Side-chain changes in a minibinder against an AsnC-type protein

The target was an HTH AsnC-type domain-containing protein, and the binder was a miniprotein of 63 residues. All structures and outcomes described here were computed, and none was tested by experiment.

Target sequence: MDNTTILDDIDRKILKILQRDSHLTVKELAARVHLSPSPVFERQKRLEREGYIERYMAVVNSHKVGNGIMVLCNIRLKQHTQDLIQEFMDVVQNIDEITECYNTSGDYDFLIKVYAHDMKRYQQFMLNTLGKIDCIGSLHSIFVIDETKNTHGVPVTE

Starting design: GSFLSISMEKNDDNKSFTLKALVVDKKGKKKAEVIVKADKAEETTELFKIADKLLKIAQKLAQ

Modelled complex:
């Protein structure tokens, strides 16, 4: 038996729908998957209990709350060592402007996503916050021109 | 549309840093490069002003 017998097609459809809109009532969700509300409610509760649904969150319009720019920044540490990797991973947890941080393969050690109100604030952040992190050797800021696609979800495949 | 990046590297003296603003055209060809060596953050202000203007132009063109 493989993992597809644990997560069936109705479960996948529920996950896909909820990733786009979780404000639906159980009745509305049930209508979309062509079931009555009771079995849909039980499936949703199971998906939550089993960890397929981790949590529910609002997607905030970043521009409307004052974030005028978004920057993707590649980080290269002074040395590619586990001690410096852990040091950066610990420091980044305390920096609110960094909303995403990935330990990456290739020429850089980390990719971070940073929001700033404007370029003046990003200059200050880059030089006074990032620039003072001792384990960083260099960084490369890529300014996002347009967020062409971000579903805030993951593929849910058969 | 032009692509803009800014990189920063601490120099060997551990007191100064080098910033490089890079502009790349829509075909990926390097069009311009500005390099600033600075001891203090305020010495980078003109580079970031130029970057801000270029970013706003690119964003307006992308809508």
């Amino acid at each position: 038996m493989d993992n597809t017998t644990i997560l069936d097609d109705i479960d996948r459809k529920i996950l896909k729908i909820l990733q786009r809109d979780s404000h639906l009532t159980v009745k509305e969700l049930a209508a979309r998957v062509h079931l009555s509300p009771s079995p849909v409610f039980e499936r949703q509760k199971r998906l939550e209990r089993e960890g397929y649904i981790e949590r529910y969150m609002a997607v905030v319009n970043s521009h409307k709350v004052g974030n005028g720019i978004m920057v993707l920044c590649n980080i290269r540490l002074k040395q590619h060592t586990q001690d410096l990797i852990q040091e950066f991973m610990d420091v980044v947890q305390n920096i609110d402007e960094i909303t995403e941080c990935y330990n990456t393969s290739g020429d850089y050690d980390f990719l971070i996503k940073v929001y700033a109100h404007d370029m003046k604030r990003y200059q200050q952040f880059m030089l006074n916050t990032l620039g003072k992190i001792d384990c960083i050797g260099s960084l490369h800021s890529i300014f996002v021109i347009d967020e062409t696609k971000n579903t805030h979800g993951v593929p849910v495949t058969e | 549309g032009s692509f803009l990046s800014i990189s920063m590297e601490k120099n060997d003296d551990n007191k100064s840093f080098t910033l490089k603003a890079l502009v790349v055209d829509k075909k990926g060809k390097k069009k311009a490069e500005v390099i600033v060596k600075a001891d203090k953050a305020e010495e980078t202000t003109e580079l970031f002003k130029i970057a801000d203007k270029l970013l706003k132009i690119a964003q307006k063109l992308a809508q």

The starting design laid its first strand alongside a target strand, with backbone hydrogen bonds from binder I6, M8 and K10 to target S141, L139 and G137. The binder's helix covered the neighbouring surface, running from target Q123 and L127 past M119 to I69, F143 and I145. Each variant was made from the best design so far, called the current lead, and compared with it. All changes were in the binder.

1. The first variant changed M to N at position 8, A to Y at 41, F to K at 48 and L to I at 55. M8 had rested against target L139, A41 against L127, F48 against M119, Q123 and M126, and L55 against I69, F143 and I145. Once these changes were made, the predicted interaction was severely undermined, and no reliable pose emerged. Putting polar groups at two hydrophobic contacts was a plausible cause, though no change was isolated.

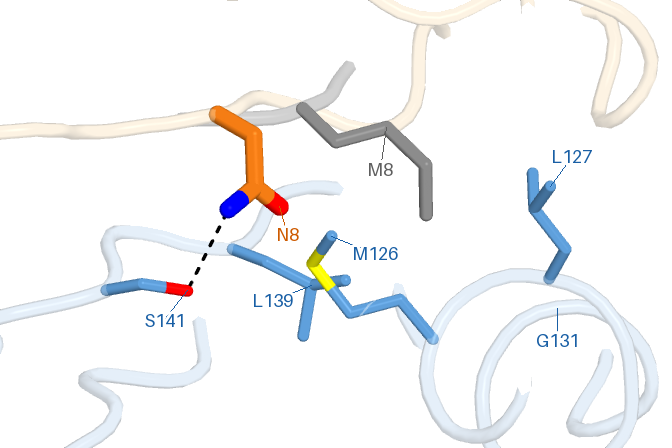
M to N at position 8 near target M126, L127 and L139, with the old side chain gray, the new one orange and target residues blue. Each close-up shows one of several predicted models, with close polar atoms joined by dashes; the description keeps to bonds found in a majority of the models.

2. Next came I to T at position 6, M to Q at 8 and A to Q at 51. I6 had touched target M126 and F143, M8 had touched L139, and A51 had grazed M119. Against the target, this variant was predicted to perform worse than the current lead. Its placement was uncertain. All three changes brought polar groups to a greasy surface, which probably offered little in return for stripping away their water.

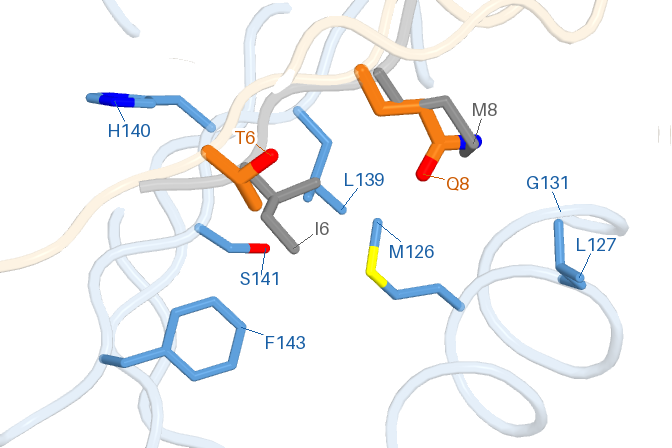
I to T at position 6 and M to Q at 8, near target M126, L139 and F143.

3. This variant combined L to K at position 4, D to M at 52 and A to E at 62. L4 had lain against target F143 and D52 against M119, while A62 had brushed I145 and D146. The changes rendered the binder far less potent in the prediction, leaving no trustworthy pose. Lysine may have been a poor neighbour for the F143 ring, but its share was unknown.

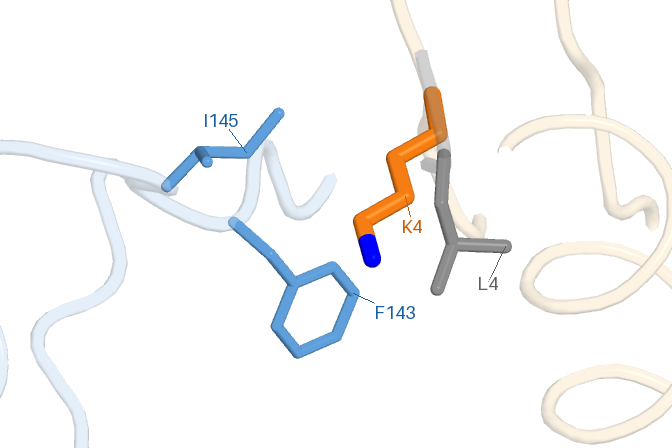
L to K at position 4, beside target F143 and I145.

4. A single change, A to E at position 51, replaced a helix residue that had only grazed target M119. For this variant, predicted binding was much lower, and the binder could not be placed with confidence. The small alanine probably faced a space too enclosed and hydrophobic for a carboxylate.

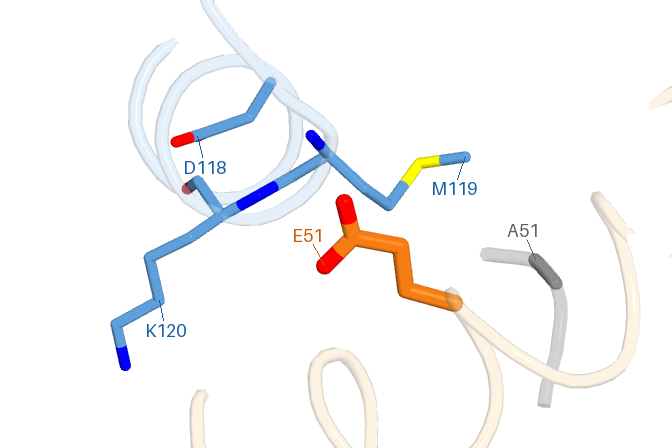
A to E at position 51, laid onto the earlier design's pose near target D118, M119 and K120.

5. F to H at position 48 altered the helix ring that lay across target M119, Q123 and M126. Once it was made, the modelled interaction was weakened. H48 still reached M119 and Q123 but not M126. Elsewhere, binder L4 lost target F143, and a new hydrogen bond from binder N14 to target K78 did not compensate. The smaller, more polar ring seemed to fill this site less well.

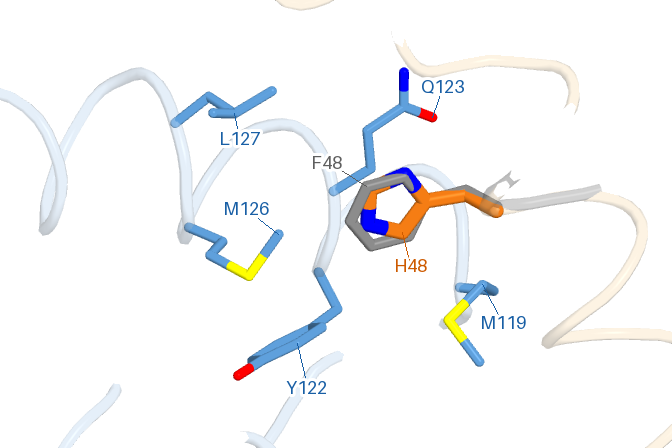
F to H at position 48, among target M119, Q123 and M126.

6. E to D at position 9 shortened a strand residue that touched target S138. This variant was predicted to perform on par with the current lead and was not kept. D9 held the contact and added a hydrogen bond to S138. An exposed hydrogen bond competes with water, which may explain why it earned nothing.

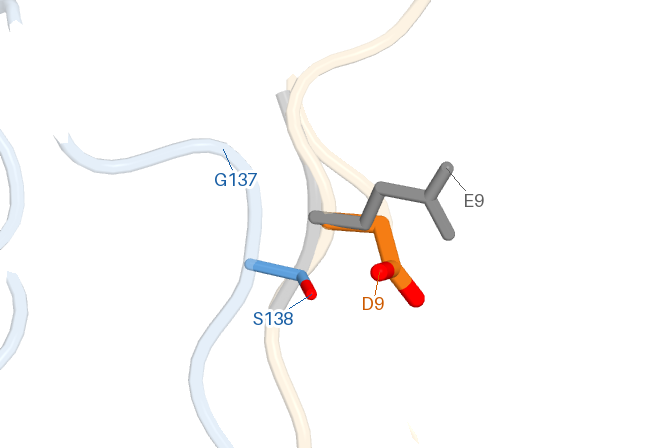
E to D at position 9, beside target G137 and S138.

7. The changes were S to A at position 2, I to V at 6, F to Y at 17 and A to G at 41. S2 had skimmed target I145, I6 had met M126 and F143, and both F17 and A41 had met L127. Together they made the binder far less potent in the model, with no dependable pose. Trimming two hydrophobic contacts and adding a hydroxyl near L127 could each have contributed.

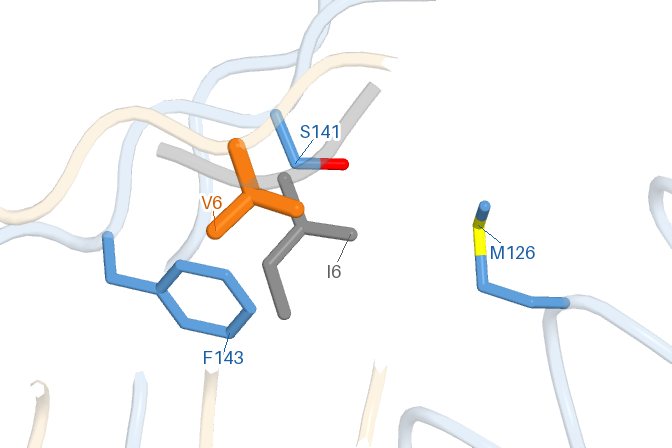
I to V at position 6, near target M126, S141 and F143.

8. This variant carried S to E at positions 5 and 7, D to W at 52 and L to A at 55. Both serines had touched target H140, S5 with a hydrogen bond. D52 had met M119, and L55 had covered I69, F143 and I145. Computed binding was much lower, and no pose was convincing. Alanine may have left a hollow while tryptophan crowded M119, although the effects could not be separated.

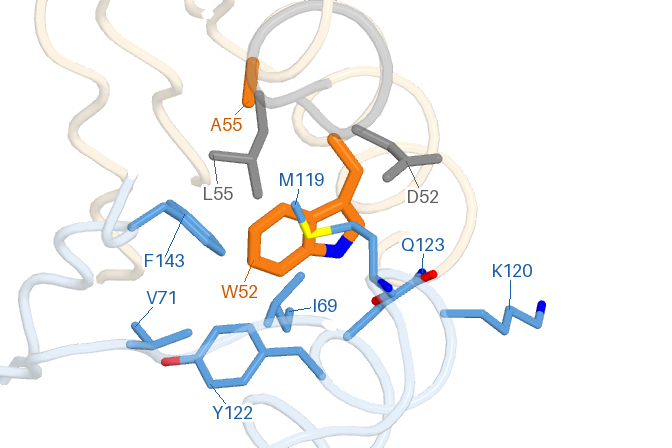
D to W at position 52 and L to A at 55, laid onto the earlier design's pose near target I69, M119 and F143.

9. A to Q at position 62 lengthened a residue at the end of the helix that had scarcely reached target I145 and D146. With this change, the predicted interaction was preserved, and the current lead stayed. Q62 made fuller contact with both residues, but contact at this rim apparently mattered little.

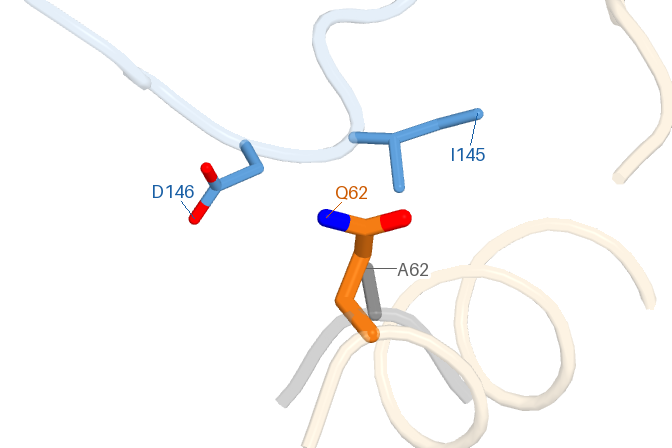
A to Q at position 62, beside target I145 and D146.

10. S to G at position 5 and A to G at 41 accompanied F to H at 48. The old residues had engaged target H140, L127 and the surface around M119 and M126, respectively. The variant was predicted to perform far worse than the current lead, and its pose was unresolved. H48 alone had cost less, so the glycines probably added to the damage by removing contacts and loosening the backbone.

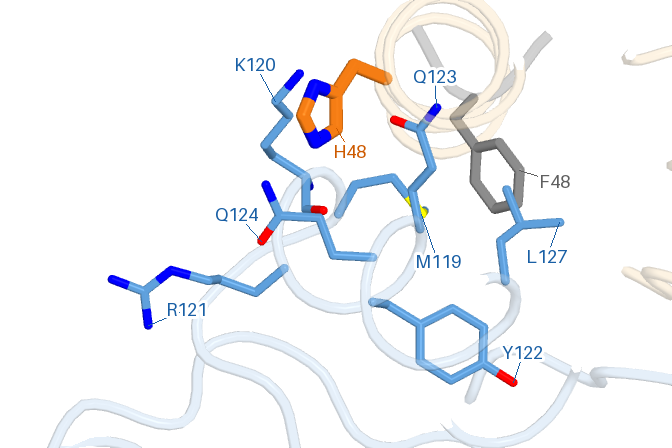
F to H at position 48, laid onto the earlier design's pose near target M119, Q123 and L127.

11. Here the changes were L to F at position 4, S to P at 5, F to E at 48 and A to F at 58. These residues had touched target F143, H140, the M119 and M126 surface, and I145, respectively. The set left the binder much less potent in the prediction, without a credible pose. Proline tends to disrupt strands, and glutamate put a charge at a hydrophobic site, so either might have been responsible.

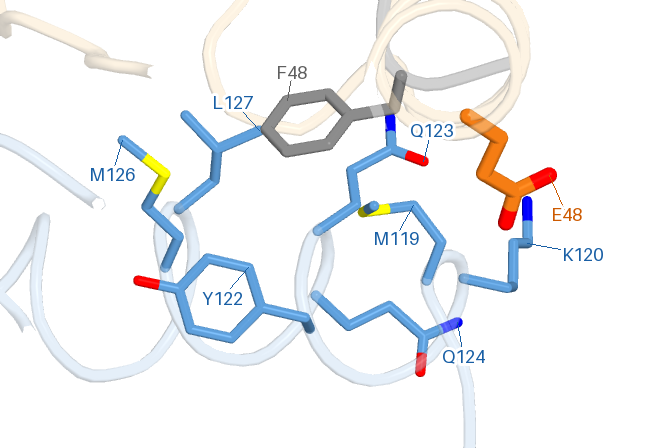
F to E at position 48, laid onto the earlier design's pose near target M119, Q123 and M126.

12. The next variant had S to D at position 7, I to T at 35, T to I at 44 and L to F at 55. S7 had touched target H140, and I35 had no steady contact. T44 had hydrogen-bonded to Q123 and touched L127, while L55 had covered I69, F143 and I145. Predicted binding was steady, and the variant was set aside. D7 and F55 kept their predecessors' partners, but I44 only skimmed Q123. Binder S5 also lost its bond to target H140, and binder M8 its packing against L139. Gains and losses may have cancelled.

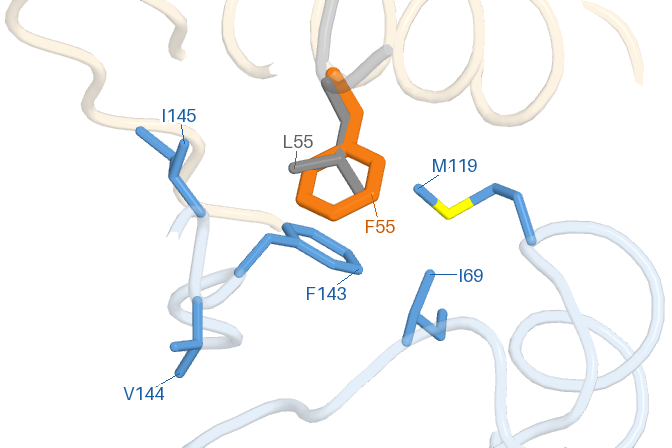
L to F at position 55, among target I69, F143 and I145.

13. A to V at position 51 enlarged the residue that grazed target M119. Once it was made, the predicted interaction was strengthened, and this variant became the current lead. V51 reached target F143, while binder L19 and F48 gained contact with L127, and F17 with G131. Binder L4 and S7 loosened from target F143 and H140. Valine probably filled a hydrophobic gap, which would also explain the poor showing of glutamate there.

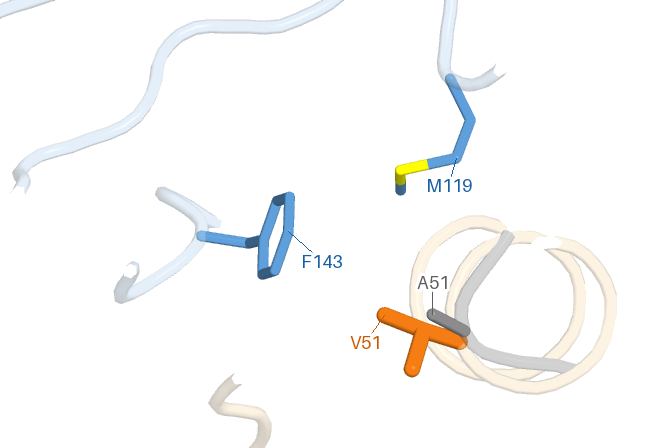
A to V at position 51, near target M119 and F143.

14. On the V51 background came S to D at position 7, T to D at 45, L to F at 55 and Q to R at 59. S7 had only brushed target M126, L139 and H140, and T45 had hydrogen-bonded to Q123. L55 had touched F143 and I145, and Q59 had touched I145 and bonded to the V144 backbone. The variant was predicted to outperform the current lead and replaced it. D7 hydrogen-bonded to target H140, and D45 kept Q123 while adding a salt bridge to K120. F55 spread over I69, M119, F143 and I145, and R59 bonded to the G68 backbone. Better polar pairing and fuller packing probably shared the credit.

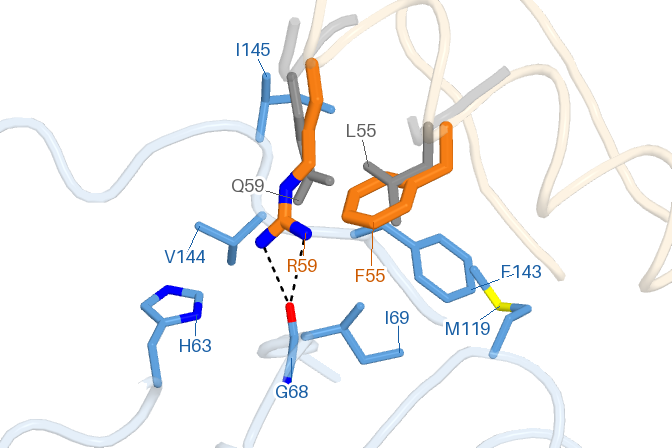
L to F at position 55 and Q to R at 59, near target G68, I69, F143 and I145.

15. This variant made S to T at position 5, K to L at 15 and I to T at 35. S5 had lightly touched target H140 and S141, and the other two had no steady contact. The changes rendered the binder more potent in the prediction, and all were carried forward. T5 settled against target H140 and I142, L15 grazed G131, and T35 stayed clear. Binder L4 gained a backbone hydrogen bond to target F143, while binder M8 shifted from M126 and L127 toward G131. Threonine favors strands and may have steadied the pairing, but it was not tested alone.

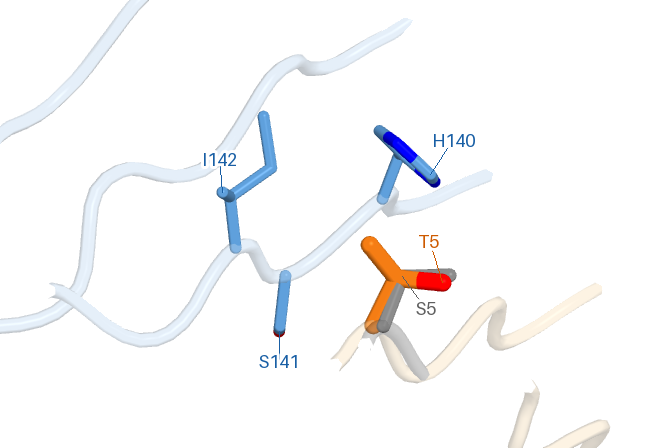
S to T at position 5, beside target H140, S141 and I142.

16. L to I at position 4 was combined with D to E at 7 and A to E at 62. L4 had paired with the target F143 backbone, D7 had bonded to and rested against H140, and A62 had skimmed I145. Modelled binding was steady, so the current lead remained. I4 added packing against F143, E7 kept only the hydrogen bond, and E62 stayed marginal. These similar or peripheral replacements seemed to be tolerated.

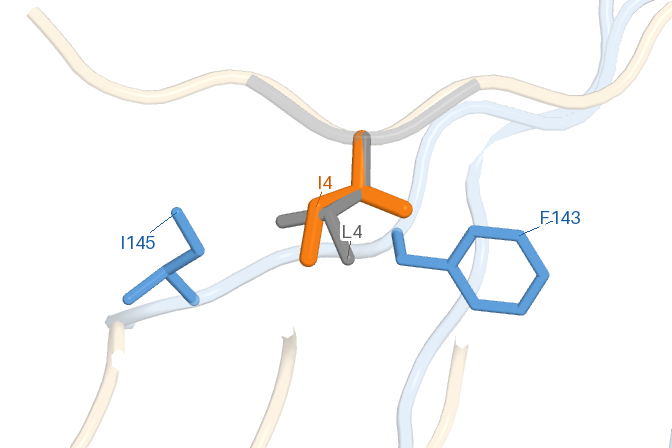
L to I at position 4, beside target F143 and I145.

17. The changes were I to V at position 6, D to S at 45 and 52, and A to T at 58. I6 had touched target M126 and F143, D45 had bonded to K120 and Q123, D52 had met M119, and A58 had met I145. Once they were made, the predicted interaction was undermined. V6 no longer reached M126 and S45 lost both polar links, whereas S52 and T58 kept their contacts. Binder L4 and T44 also lost their hydrogen bonds to the target. The shorter residues at 6 and 45 were the likeliest causes.

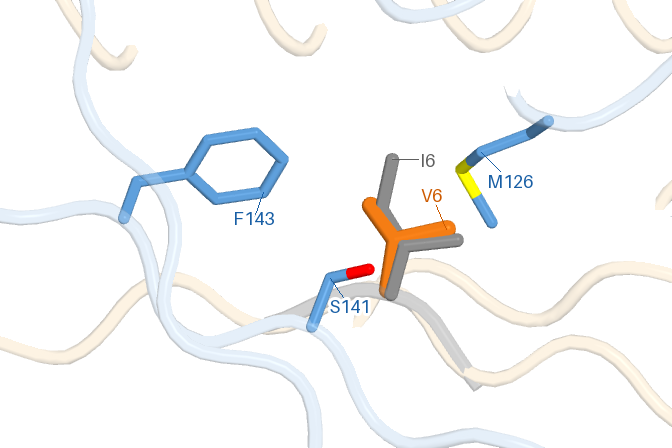
I to V at position 6, near target M126, S141 and F143.

18. D to S at position 7 restored the starting residue in place of an aspartate that touched and hydrogen-bonded to target H140. This variant was predicted to perform worse than the current lead. S7 made the same contacts, so they did not explain the drop. A carboxylate may simply have been the better partner for histidine, consistent with the tolerance of glutamate in variant 16.

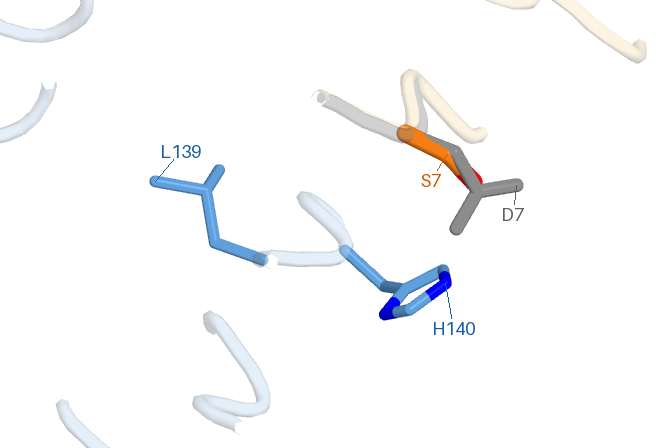
D to S at position 7, beside target L139 and H140.

19. T to N at position 44 replaced a helix residue that hydrogen-bonded to target Q123. The change rendered the binder less potent in the model. N44 merely brushed Q123 and L127, while binder I6, M8 and A58 lost contact with target M126, G131 and I145, respectively. Asparagine may have seated the helix less well. The lost bond was perhaps only part of the cause, since variant 12 had held level without it.

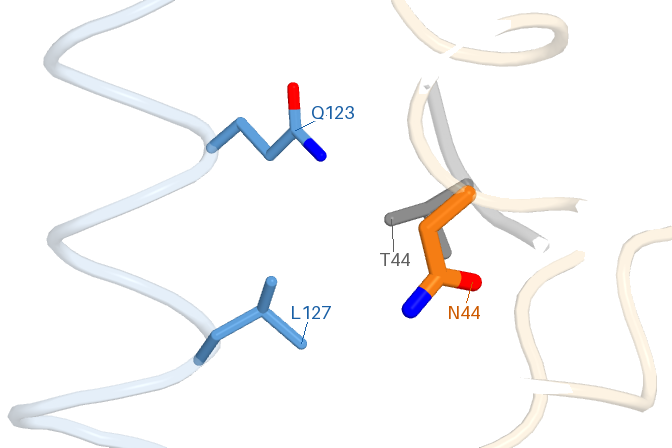
T to N at position 44, near target Q123 and L127.

The best design overall was variant 15, which had a confidently modelled interface and was predicted to bind far better than the start. It carried T5, D7, L15, T35, D45, V51, F55 and R59.

Final design: GSFLTIDMEKNDDNLSFTLKALVVDKKGKKKAEVTVKADKAEETDELFKIVDKLFKIARKLAQ

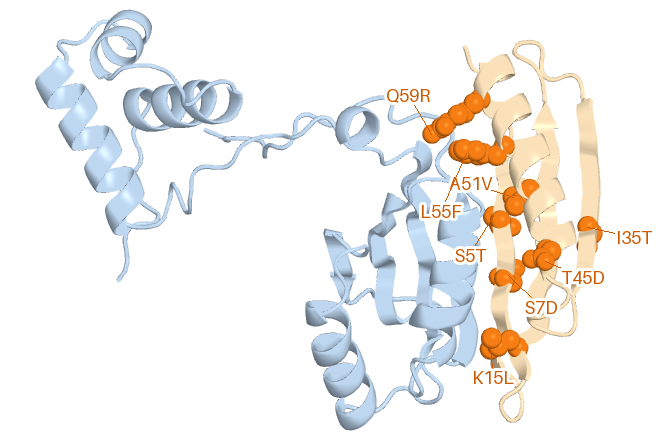
The final complex, with the target pale blue, the binder pale orange and the side chains that differ from the start as orange spheres.

Against this target, the predictions favored a binder strand paired through positions 4, 6, 8 and 10 with target F143, S141, L139 and G137. Beside it they favored a continuous hydrophobic face: isoleucine at 6, methionine at 8, phenylalanine at 17, 48 and 55, and valine at 51, together covering target I69, M119, M126, L127, L139, F143 and I145. Single changes supported V51 and F48, while the rest depended on combined changes.

Around that face, the predictions favored an acidic residue at binder position 7 for target H140, and threonine at 44 near Q123. T5 against I142, D45 against K120 and R59 against the G68 backbone belonged to improved variants but were never isolated. Positions 9 and 62 tolerated the polar replacements tried singly. The changes to avoid were charged or polar groups in the hydrophobic face, especially at 48 and 51, and, less certainly, smaller residues at 6 and 55 or glycine and proline in the pairing strand.